# A nanobody paratope against a bacterial helix-turn-helix regulator

The target is a helix-turn-helix transcriptional regulator from Eubacteriales, and the binder is a nanobody.

Target sequence: MYQLDYKAMKAKIDSSGMKQKVVAVKAGMKENHLCLILNGKRKCEAGEYISLCKALDIEPGILVKEVKTYEITGES

Starting nanobody, the first reference: QVQLVESGGGLVQAGGSLRLSCAASGFTLSTINIHWYRQAPGKEREWVAAILSADGSTHYADSVKGRFTISRDNAKNTVYLQMNSLKPEDTAVYYCNVDVVYEYRGTEDYWGQGTQVTVSS

A model of the two together, with the target as the first chain:
Amino acid sequence: MYQLDYKAMKAKIDSSGMKQKVVAVKAGMKENHLCLILNGKRKCEAGEYISLCKALDIEPGILVKEVKTYEITGES
Amino acid sequence: QVQLVESGGGLVQAGGSLRLSCAASGFTLSTINIHWYRQAPGKEREWVAAILSADGSTHYADSVKGRFTISRDNAKNTVYLQMNSLKPEDTAVYYCNVDVVYEYRGTEDYWGQGTQVTVSS
């Protein structure tokens, strides 16, 4: 299971050469909506995620992080 | 037990270079997005650089672009921050950071203790 990596998404936006407002418009959302998503204060819907990836010209699989089971990992 | 340990900080003259290391134990860095942050006294912690696991891409804050390079050595489970052309404004404690998401627990932030970088003019 995977979840959006908000820090990775923000890093991509910050390094893209586009302002956050421009990215939001390209993804079809208001800037404050994107801000809440990037701060983890609002869930990112699947359509919103895909729209953001298209706005940034990236494949959808690179901005996610693996959800780990809460168990002892067997690490030594 | 997840642990991050930064090292490589020190005192350097302006224009000089340092290489910071972040050694990880308790998990494999190659599968996780890794960030460097820094915090000067009395200031908020500032994002510096990231390396993303899915595509290996690197990303930098505007203030360090062209001077800093993040890289990863998977065999050593270590991330590096090469800092060139250092300025007094780069003086800060540097931290490496990862987020791990656990089912039914949400996100757990892991931070190292930090390593001090001081740039003299």
């Amino acid at each position: 299971m995977y979840q959006l990596d908000y820090k990775a998404m923000k890093a991509k936006i910050d390094s893209s050469g586009m302002k956050q407002k421009v990215v939001a418009v390209k993804a079809g959302m208001k800037e404050n909506h994107l801000c809440l998503i990037l701060n983890g204060k609002r869930k990112c819907e699947a359509g919103e995620y895909i729209s953001l990836c298209k706005a940034l010209d990236i494949e959808p699989g690179i901005l996610v992080k693996e959800v780990k089971t809460y168990e002892i990992t067997g690490e030594s | 037990q997840v642990q991050l340990v930064e090292s490589g900080g020190g005192l350097v003259q302006a224009g000089g270079s340092l290489r910071l290391s972040c050694a990880a134990s308790g998990f494999t860095l190659s599968t996780i997005n890794i960030h460097w942050y820094r915090q000067a006294p009395g200031k908020e912690r500032e994002w510096v650089a990231a390396i993303l696991s899915a595509d290996g891409s690197t990303h930098y804050a505007d203030s360090v672009k062209g001077r800093f390079t993040i890289s990863r050595d998977n065999a050593k489970n270590t991330v590096y921050l090469q800092m060139n052309s250092l300025k007094p404004e780069d003086t800060a404690v540097y931290y490496c950071n990862v987020d791990v998401v656990y089912e039914y627990r949400g996100t757990e932030d892991y931070w190292g203790q930090g390593t001090q970088v001081t740039v003299s003019s």

No laboratory measurement informs this account: the structures and the binding outcomes are all computational predictions. Residues are numbered sequentially along each chain as shown, not by an antibody numbering scheme.

## CDR3 and the end of CDR1

The first candidate carries two mutations, H35Q at the end of CDR1 and V101L in the middle of CDR3. What H35 and V101 touch in the reference cannot be stated, because the predicted complex is too uncertain to assign contacts to either. The candidate is predicted to bind worse, so the starting sequence remains the reference. The mutated complex is equally uncertain, and Q35 and L101 have no reliable contacts. V101L only enlarges an aliphatic side chain, whereas H35Q replaces an aromatic ring with a flexible amide. The latter is the more drastic change, but the pair cannot be separated here.

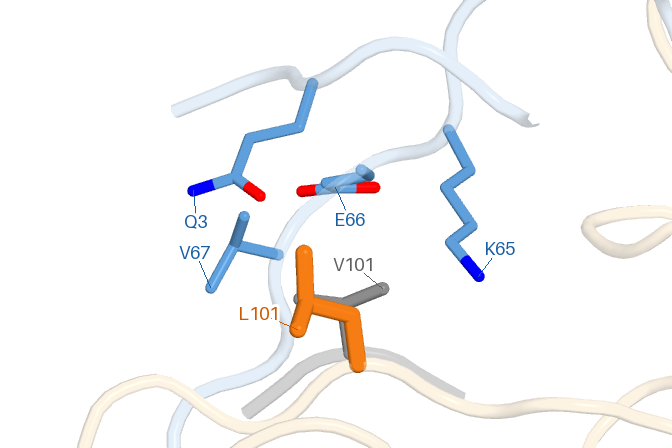
Close-up of V101L near target residues Q3, K65, E66 and V67, with the old side chain in gray, the new one in orange and the target's residues in blue. The close-ups each come from a single predicted structure, whose polar contacts are dashed; the text follows the consensus of the predictions, so the two can differ.

The next candidate has the single mutation E103Y, also in CDR3. It exchanges a negatively charged side chain for a large aromatic one. E103 has no dependable contact in the reference, whose placement on the target is still unresolved. The predicted effect is neutral, and the reference stays as it is. Y103 does not settle into a trustworthy position either. One possible reading is that the tyrosine's added surface offsets the lost charge, though no contact is available to confirm it.

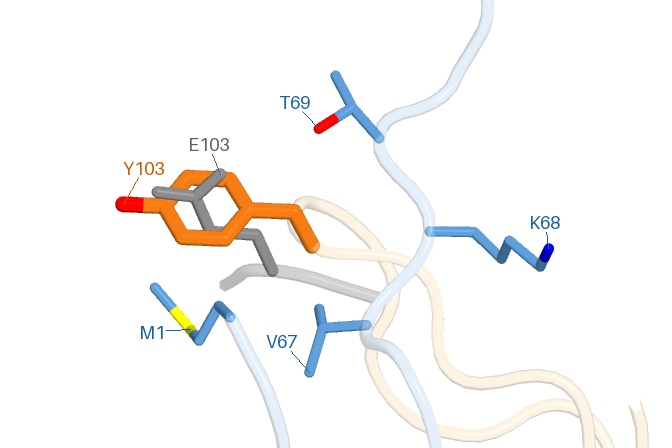
Close-up of E103Y with target residues M1, V67, K68 and T69.

D109E, near the end of CDR3, lengthens an acidic side chain by one methylene group and keeps its charge. Again, the reference gives no firm contact for D109. Predicted affinity is essentially unchanged, and the mutation is not carried forward. The contacts of E109 are also undetermined. The conserved negative charge is a plausible reason for the small effect, since the target is rich in lysine.

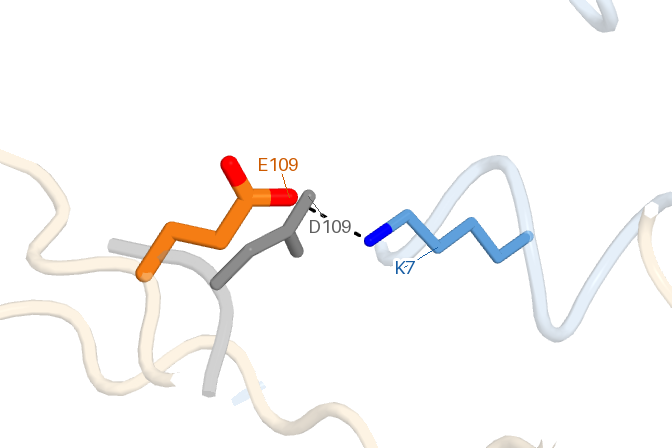
Close-up of D109E with target residue K7.

Two CDR3 mutations come together in the following candidate, Y102S and R105Y. The first removes an aromatic ring and leaves a small hydroxyl side chain; the second replaces a positive charge with an aromatic ring. Neither Y102 nor R105 can be assigned a partner in the reference. The candidate is predicted to bind worse, and the reference is kept. No reliable contacts appear for S102 or Y105. The loss of tyrosine surface at 102, the loss of charge at 105, or both could be responsible.

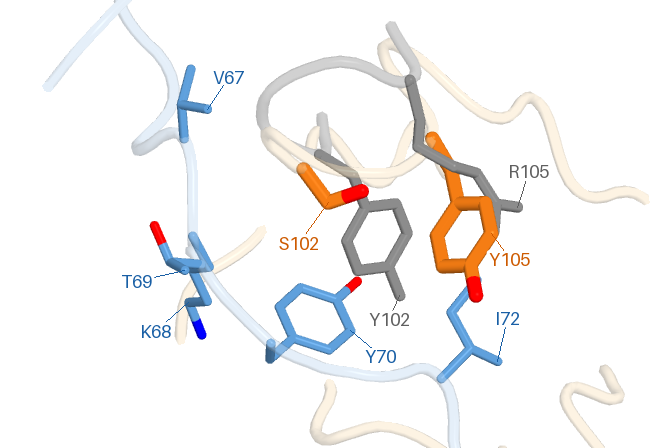
Close-up of Y102S and R105Y with target residues V67, K68, T69, Y70 and I72.

D99S lies at the start of the CDR3 loop and swaps an acidic side chain for a short, neutral one. The reference pose is too poorly defined to show what D99 meets on the target. Predicted affinity is lower, so D99 is retained. S99 has no assignable contact. Serine can still form hydrogen bonds, but it cannot provide the negative charge that would attract a target lysine, and this is the likeliest cost.

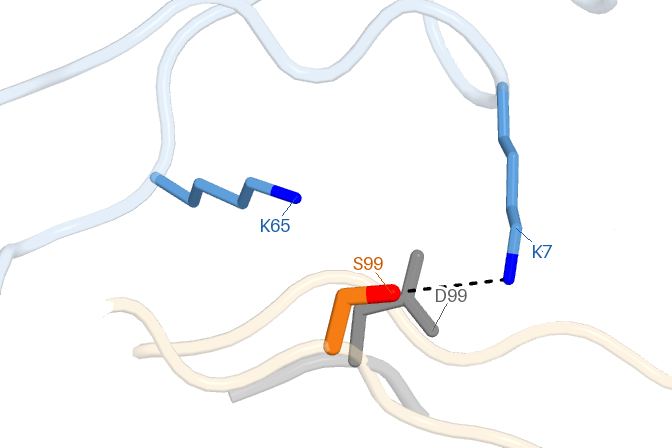
Close-up of D99S with target residues K7 and K65.

## CDR2 beside the CDR3 loop

L52Y, in CDR2, is combined with E103Y in the next candidate. In the reference, L52 and E103 both lack a defined environment. The candidate is predicted to bind worse and is set aside. The new tyrosines have no dependable contacts. Because E103Y alone is neutral in this same reference, the loss probably comes from L52Y or from the two tyrosines acting together. A bulky ring with a polar hydroxyl may simply fit poorly where leucine sits.

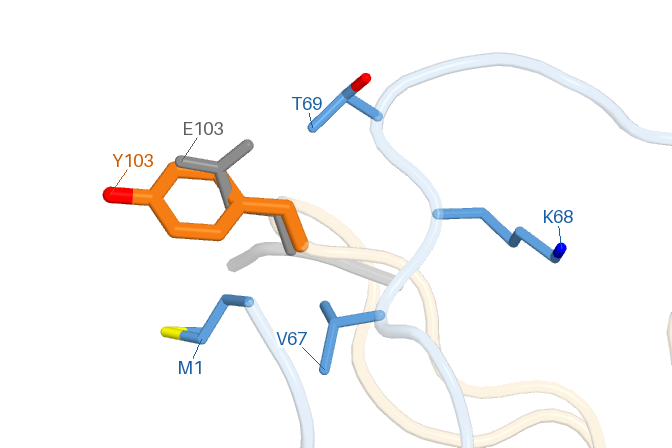
Close-up of E103Y, one of the candidate's two mutations, with target residues M1, V67, K68 and T69.

D55G sits at the tip of CDR2 and removes the whole side chain, charge included. The reference offers no firm evidence of what D55 touches. The predicted effect is close to zero, and D55 stays in the reference. Glycine has no side chain with which to form a new contact, and none can be assigned. The result suggests that the aspartate contributes little at this position.

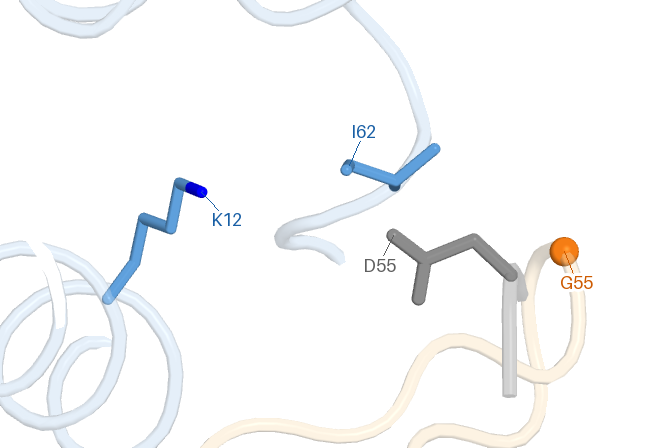
Close-up of D55G with target residues K12 and I62.

With V101H, attention returns to CDR3, where a small aliphatic residue becomes a larger, polar aromatic one. V101 still has no defined partner in the reference. The candidate is predicted to bind worse, and V101 is kept. H101 cannot be placed confidently. Histidine brings size and polarity but no negative charge, and that combination may suit a lysine-rich surface poorly.

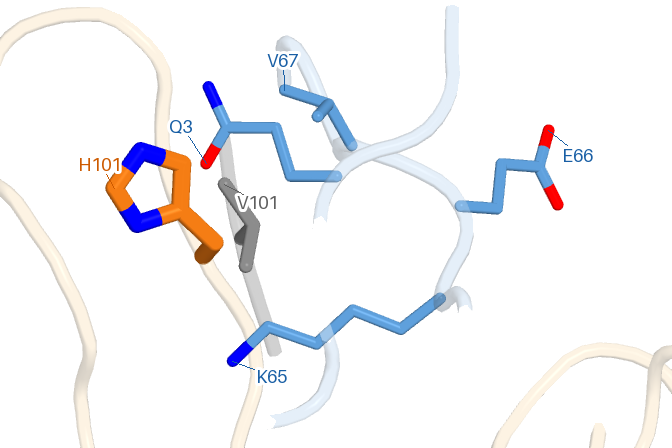
Close-up of V101H with target residues Q3, K65, E66 and V67.

L52E puts a charged carboxylate where CDR2 has an aliphatic side chain. The contacts of L52 remain unresolved in the reference. The predicted effect is negative, and L52 is retained. E52 also lacks a reliable contact. If the leucine is partly buried against nonpolar target surface, a charge there would be costly; this would agree with the poorer prediction for the candidate containing L52Y, which also adds polarity.

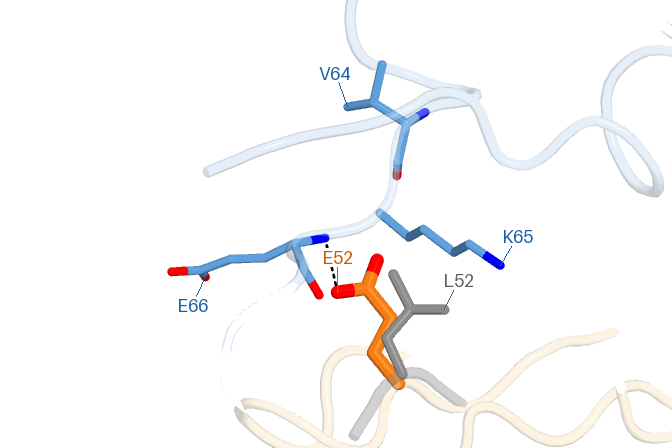
Close-up of L52E, with the old binder laid onto the new pose, and target residues V64, K65 and E66.

D55V revisits the tip of CDR2, replacing the acidic side chain with a compact, branched aliphatic one. As before, D55 has no contact that can be stated with confidence. This candidate is predicted to bind much better, and it becomes the new reference. V55 lies only lightly against the target's G61 and I62. Removing the charge is not enough, as D55G shows, so the gain probably needs valine's hydrophobic side chain. Even so, such a slight contact does not fully explain so large a change.

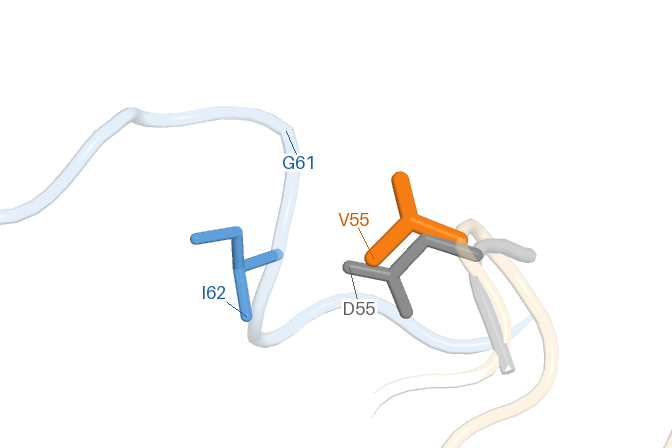
Close-up of D55V, with the old binder laid onto the new pose, and target residues G61 and I62.

## CDR1 and the flanks of the paratope

With V55 in place, the reference has contacts that can be described. The next candidate combines H59G, just after CDR2, with R105W in CDR3. In the reference, H59 makes a marginal contact with I62 and L63, while R105 lies against Y70. The candidate is predicted to bind far worse, and neither mutation is kept. No reliable contacts remain for G59 or W105. The glycine removes a side chain and the tryptophan removes a positive charge, but the combined result does not show which matters more.

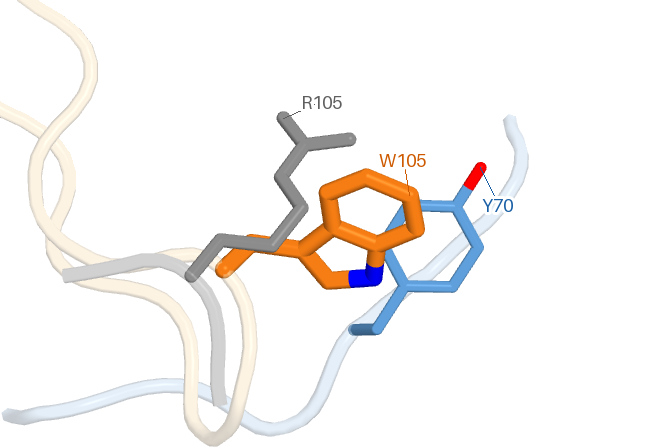
Close-up of R105W, one of the candidate's two mutations, with target residue Y70.

I32Q changes an aliphatic residue of CDR1 into a polar amide of similar length. I32 rests against the target's K68 in the reference. Predicted affinity is much lower, and I32 is retained. The contact with K68 can no longer be assigned, and Q32 gains no identifiable replacement. Isoleucine probably contributes through its nonpolar surface, which glutamine does not reproduce.

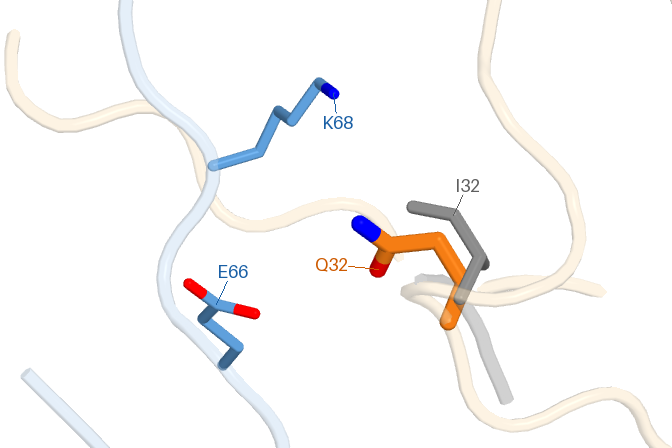
Close-up of I32Q with target residues E66 and K68.

The same CDR1 position changes again in a candidate that pairs I32Y with L52F. In the reference, I32 touches K68, and L52 in CDR2 nestles against A8 and L63. The predicted effect is strongly negative, so both aliphatic residues stay. Neither Y32 nor F52 has a trustworthy contact. Both mutations replace an aliphatic side chain with a larger aromatic one, and excess size is a reasonable suspect, although the loss cannot be assigned to either position alone.

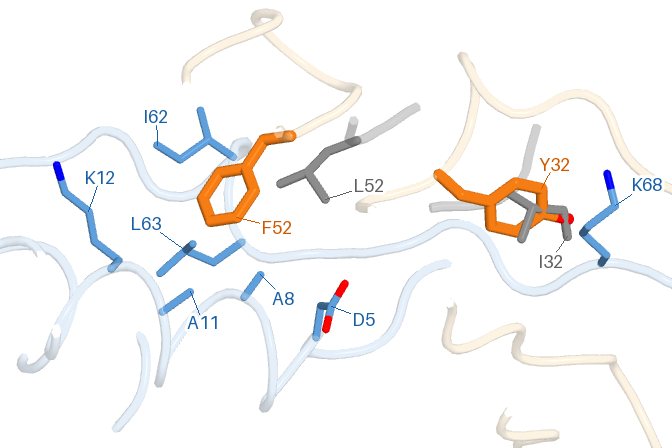
Close-up of L52F and I32Y with target residues D5, A8, A11, K12, I62, L63 and K68.

## The central stretch of CDR3

V101L now appears alone. In the reference, V101 makes side-chain contact with Q3, K65 and V67, and its backbone hydrogen-bonds to the backbone of K68. Predicted affinity is about the same, and V101 remains. L101 keeps every one of these contacts, as might be expected from two aliphatic side chains of similar character. The neutral result also makes H35Q the more likely source of the earlier loss in the H35Q and V101L pair, though that pair was judged against a different reference.

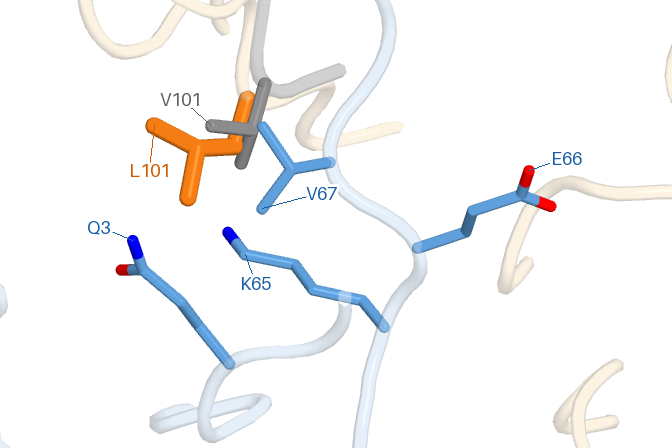
Close-up of V101L with target residues Q3, K65, E66 and V67.

D99V replaces the acidic residue at the start of the loop with an aliphatic one. D99 forms salt bridges with two target lysines, K7 and K65. The candidate is predicted to bind far worse, and D99 is kept. V99 has no contact that can be assigned with confidence. Valine cannot pair with either lysine, and the predicted loss with D99S points the same way: the negative charge appears to be what this position supplies.

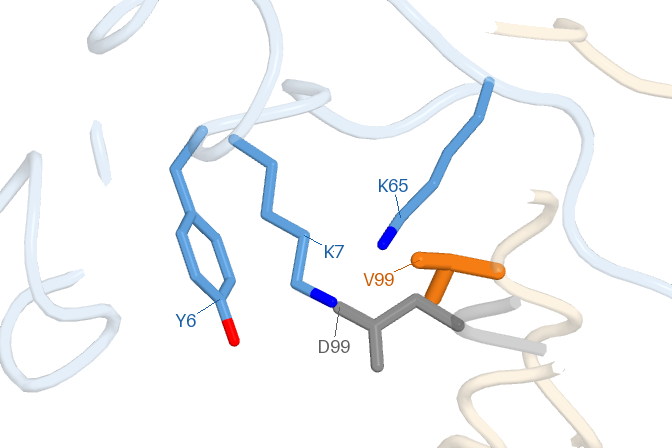
Close-up of D99V with target residues Y6, K7 and K65.

V101D introduces an acidic side chain at a position where V101 touches Q3, K65 and V67 and has its backbone hydrogen bond with K68. The candidate is predicted to bind better and becomes the new reference. D101 retains the contacts with K65 and V67 and the backbone hydrogen bond, gives up the one with Q3, and gains a salt bridge with K65. Elsewhere, the binder's Y37 now touches K7. The added charge pairing is the likely reason, and it is something that neither leucine nor histidine supplied at this position.

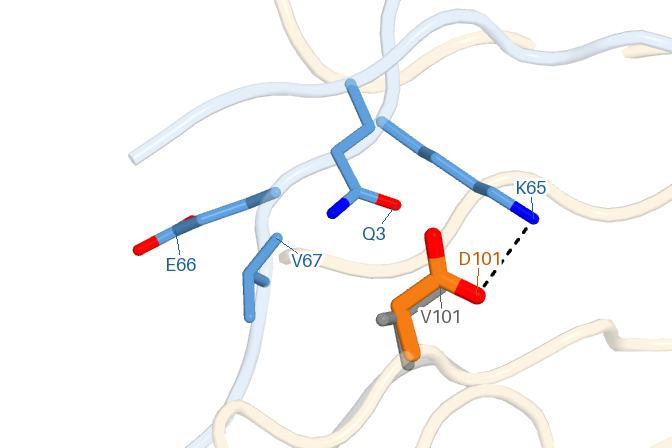
Close-up of V101D with target residues Q3, K65, E66 and V67.

The next candidate carries V100I and E103Y, on either side of D101 and Y102. In the reference, V100 lies against K68, while E103 touches T69 and shares a backbone-to-backbone hydrogen bond with K68. The pair is predicted to bind better, and both mutations enter the reference. I100 now meets I72, and Y103 reaches M1 while keeping the backbone hydrogen bond. D101 gains a hydrogen bond to Q3, the Y102 side chain gains one to the backbone of I72, and G26 gains a backbone-to-backbone one with G74; the contact between Y37 and K7 is lost. Greater hydrophobic surface is a likely contributor. E103Y alone was neutral in the starting sequence, so its share here cannot be separated from that of V100I or of the changed background.

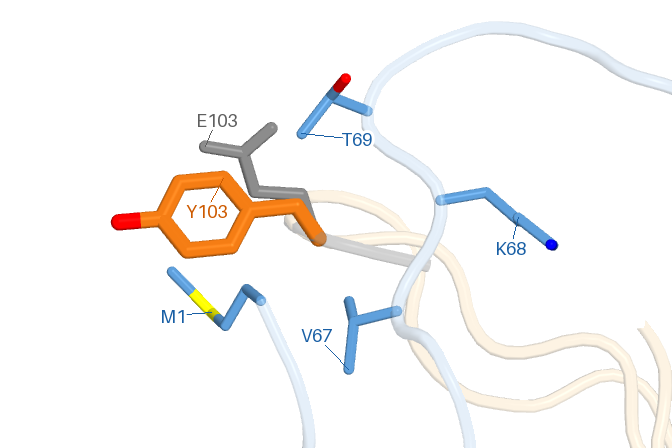
Close-up of E103Y, one of the candidate's two mutations, with target residues M1, V67, K68 and T69.

Y103H replaces the newly introduced tyrosine with a smaller, more polar ring. Y103 touches M1 and has its backbone hydrogen bond with K68. The candidate is predicted to bind worse, and Y103 stays. H103 keeps both interactions and adds contact with V67, so the local picture does not explain the loss. Farther away, D99 gains a hydrogen bond to Y6 and R105 a contact with Y70, but the V2 contact with T73 and the G26 hydrogen bond with G74 disappear, and I32 shifts from I72 to K68. Those losses, or the smaller ring itself, may account for the result.

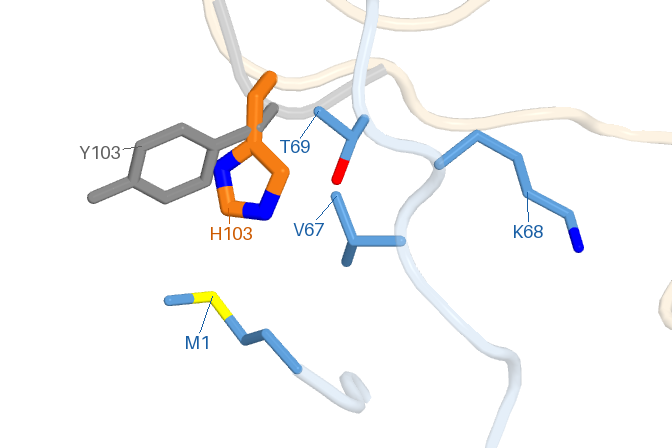
Close-up of Y103H with target residues M1, V67, K68 and T69.

## The assembled interface

The best design overall is therefore the reference carrying D55V, V100I, V101D and E103Y. It is predicted to bind far better than the starting nanobody, and its modelled interface is held with moderate confidence.

Final sequence: QVQLVESGGGLVQAGGSLRLSCAASGFTLSTINIHWYRQAPGKEREWVAAILSAVGSTHYADSVKGRFTISRDNAKNTVYLQMNSLKPEDTAVYYCNVDIDYYYRGTEDYWGQGTQVTVSS

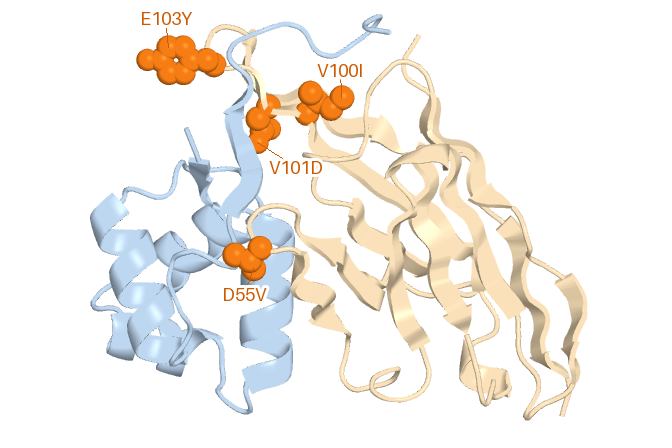
The whole final complex, with the target in pale blue, the binder in pale orange and the side chains that differ from the start shown as orange spheres.

The predictions favor a binder that matches two features of this target: a group of lysines and the nonpolar patches beside them. The clearest electrostatic position is 99. D99 bridges K7 and K65, and both the neutral polar and the aliphatic replacement are predicted to weaken binding. An acidic residue is also favored at 101, next to K65, where leucine is no better than valine and histidine is worse. D109 forms a salt bridge with K7 in the final model, and the near-neutral D109E suggests that either acid may serve there.

The nonpolar positions call for shape as well as hydrophobicity. L52 sits against A8 and L63; glutamate is predicted to be worse there, and the candidates with tyrosine or phenylalanine also lose, though each carries a second mutation. At 32, isoleucine is favored over glutamine, and probably over tyrosine, which was seen only alongside L52F. At 55, valine is strongly favored over aspartate, while glycine gives no gain. Isoleucine at 100 and tyrosine at 103 are favored as a pair, and histidine is a poorer choice at 103.

Other positions are best left alone on present evidence. Y102 and R105 both engage E71 in the final model, Y102 by a hydrogen bond and R105 by a salt bridge, but their replacements were only seen in combinations. H35, which contacts D5, K7 and A8, is likewise probably worth keeping. For a new binder, the predictions favor acids facing K7 and K65, compact aliphatic side chains against A8, L63 and I72, and an aromatic residue near M1. They advise against removing the acid at 99, placing a charge at 52, or replacing the isoleucine at 32 with a polar side chain.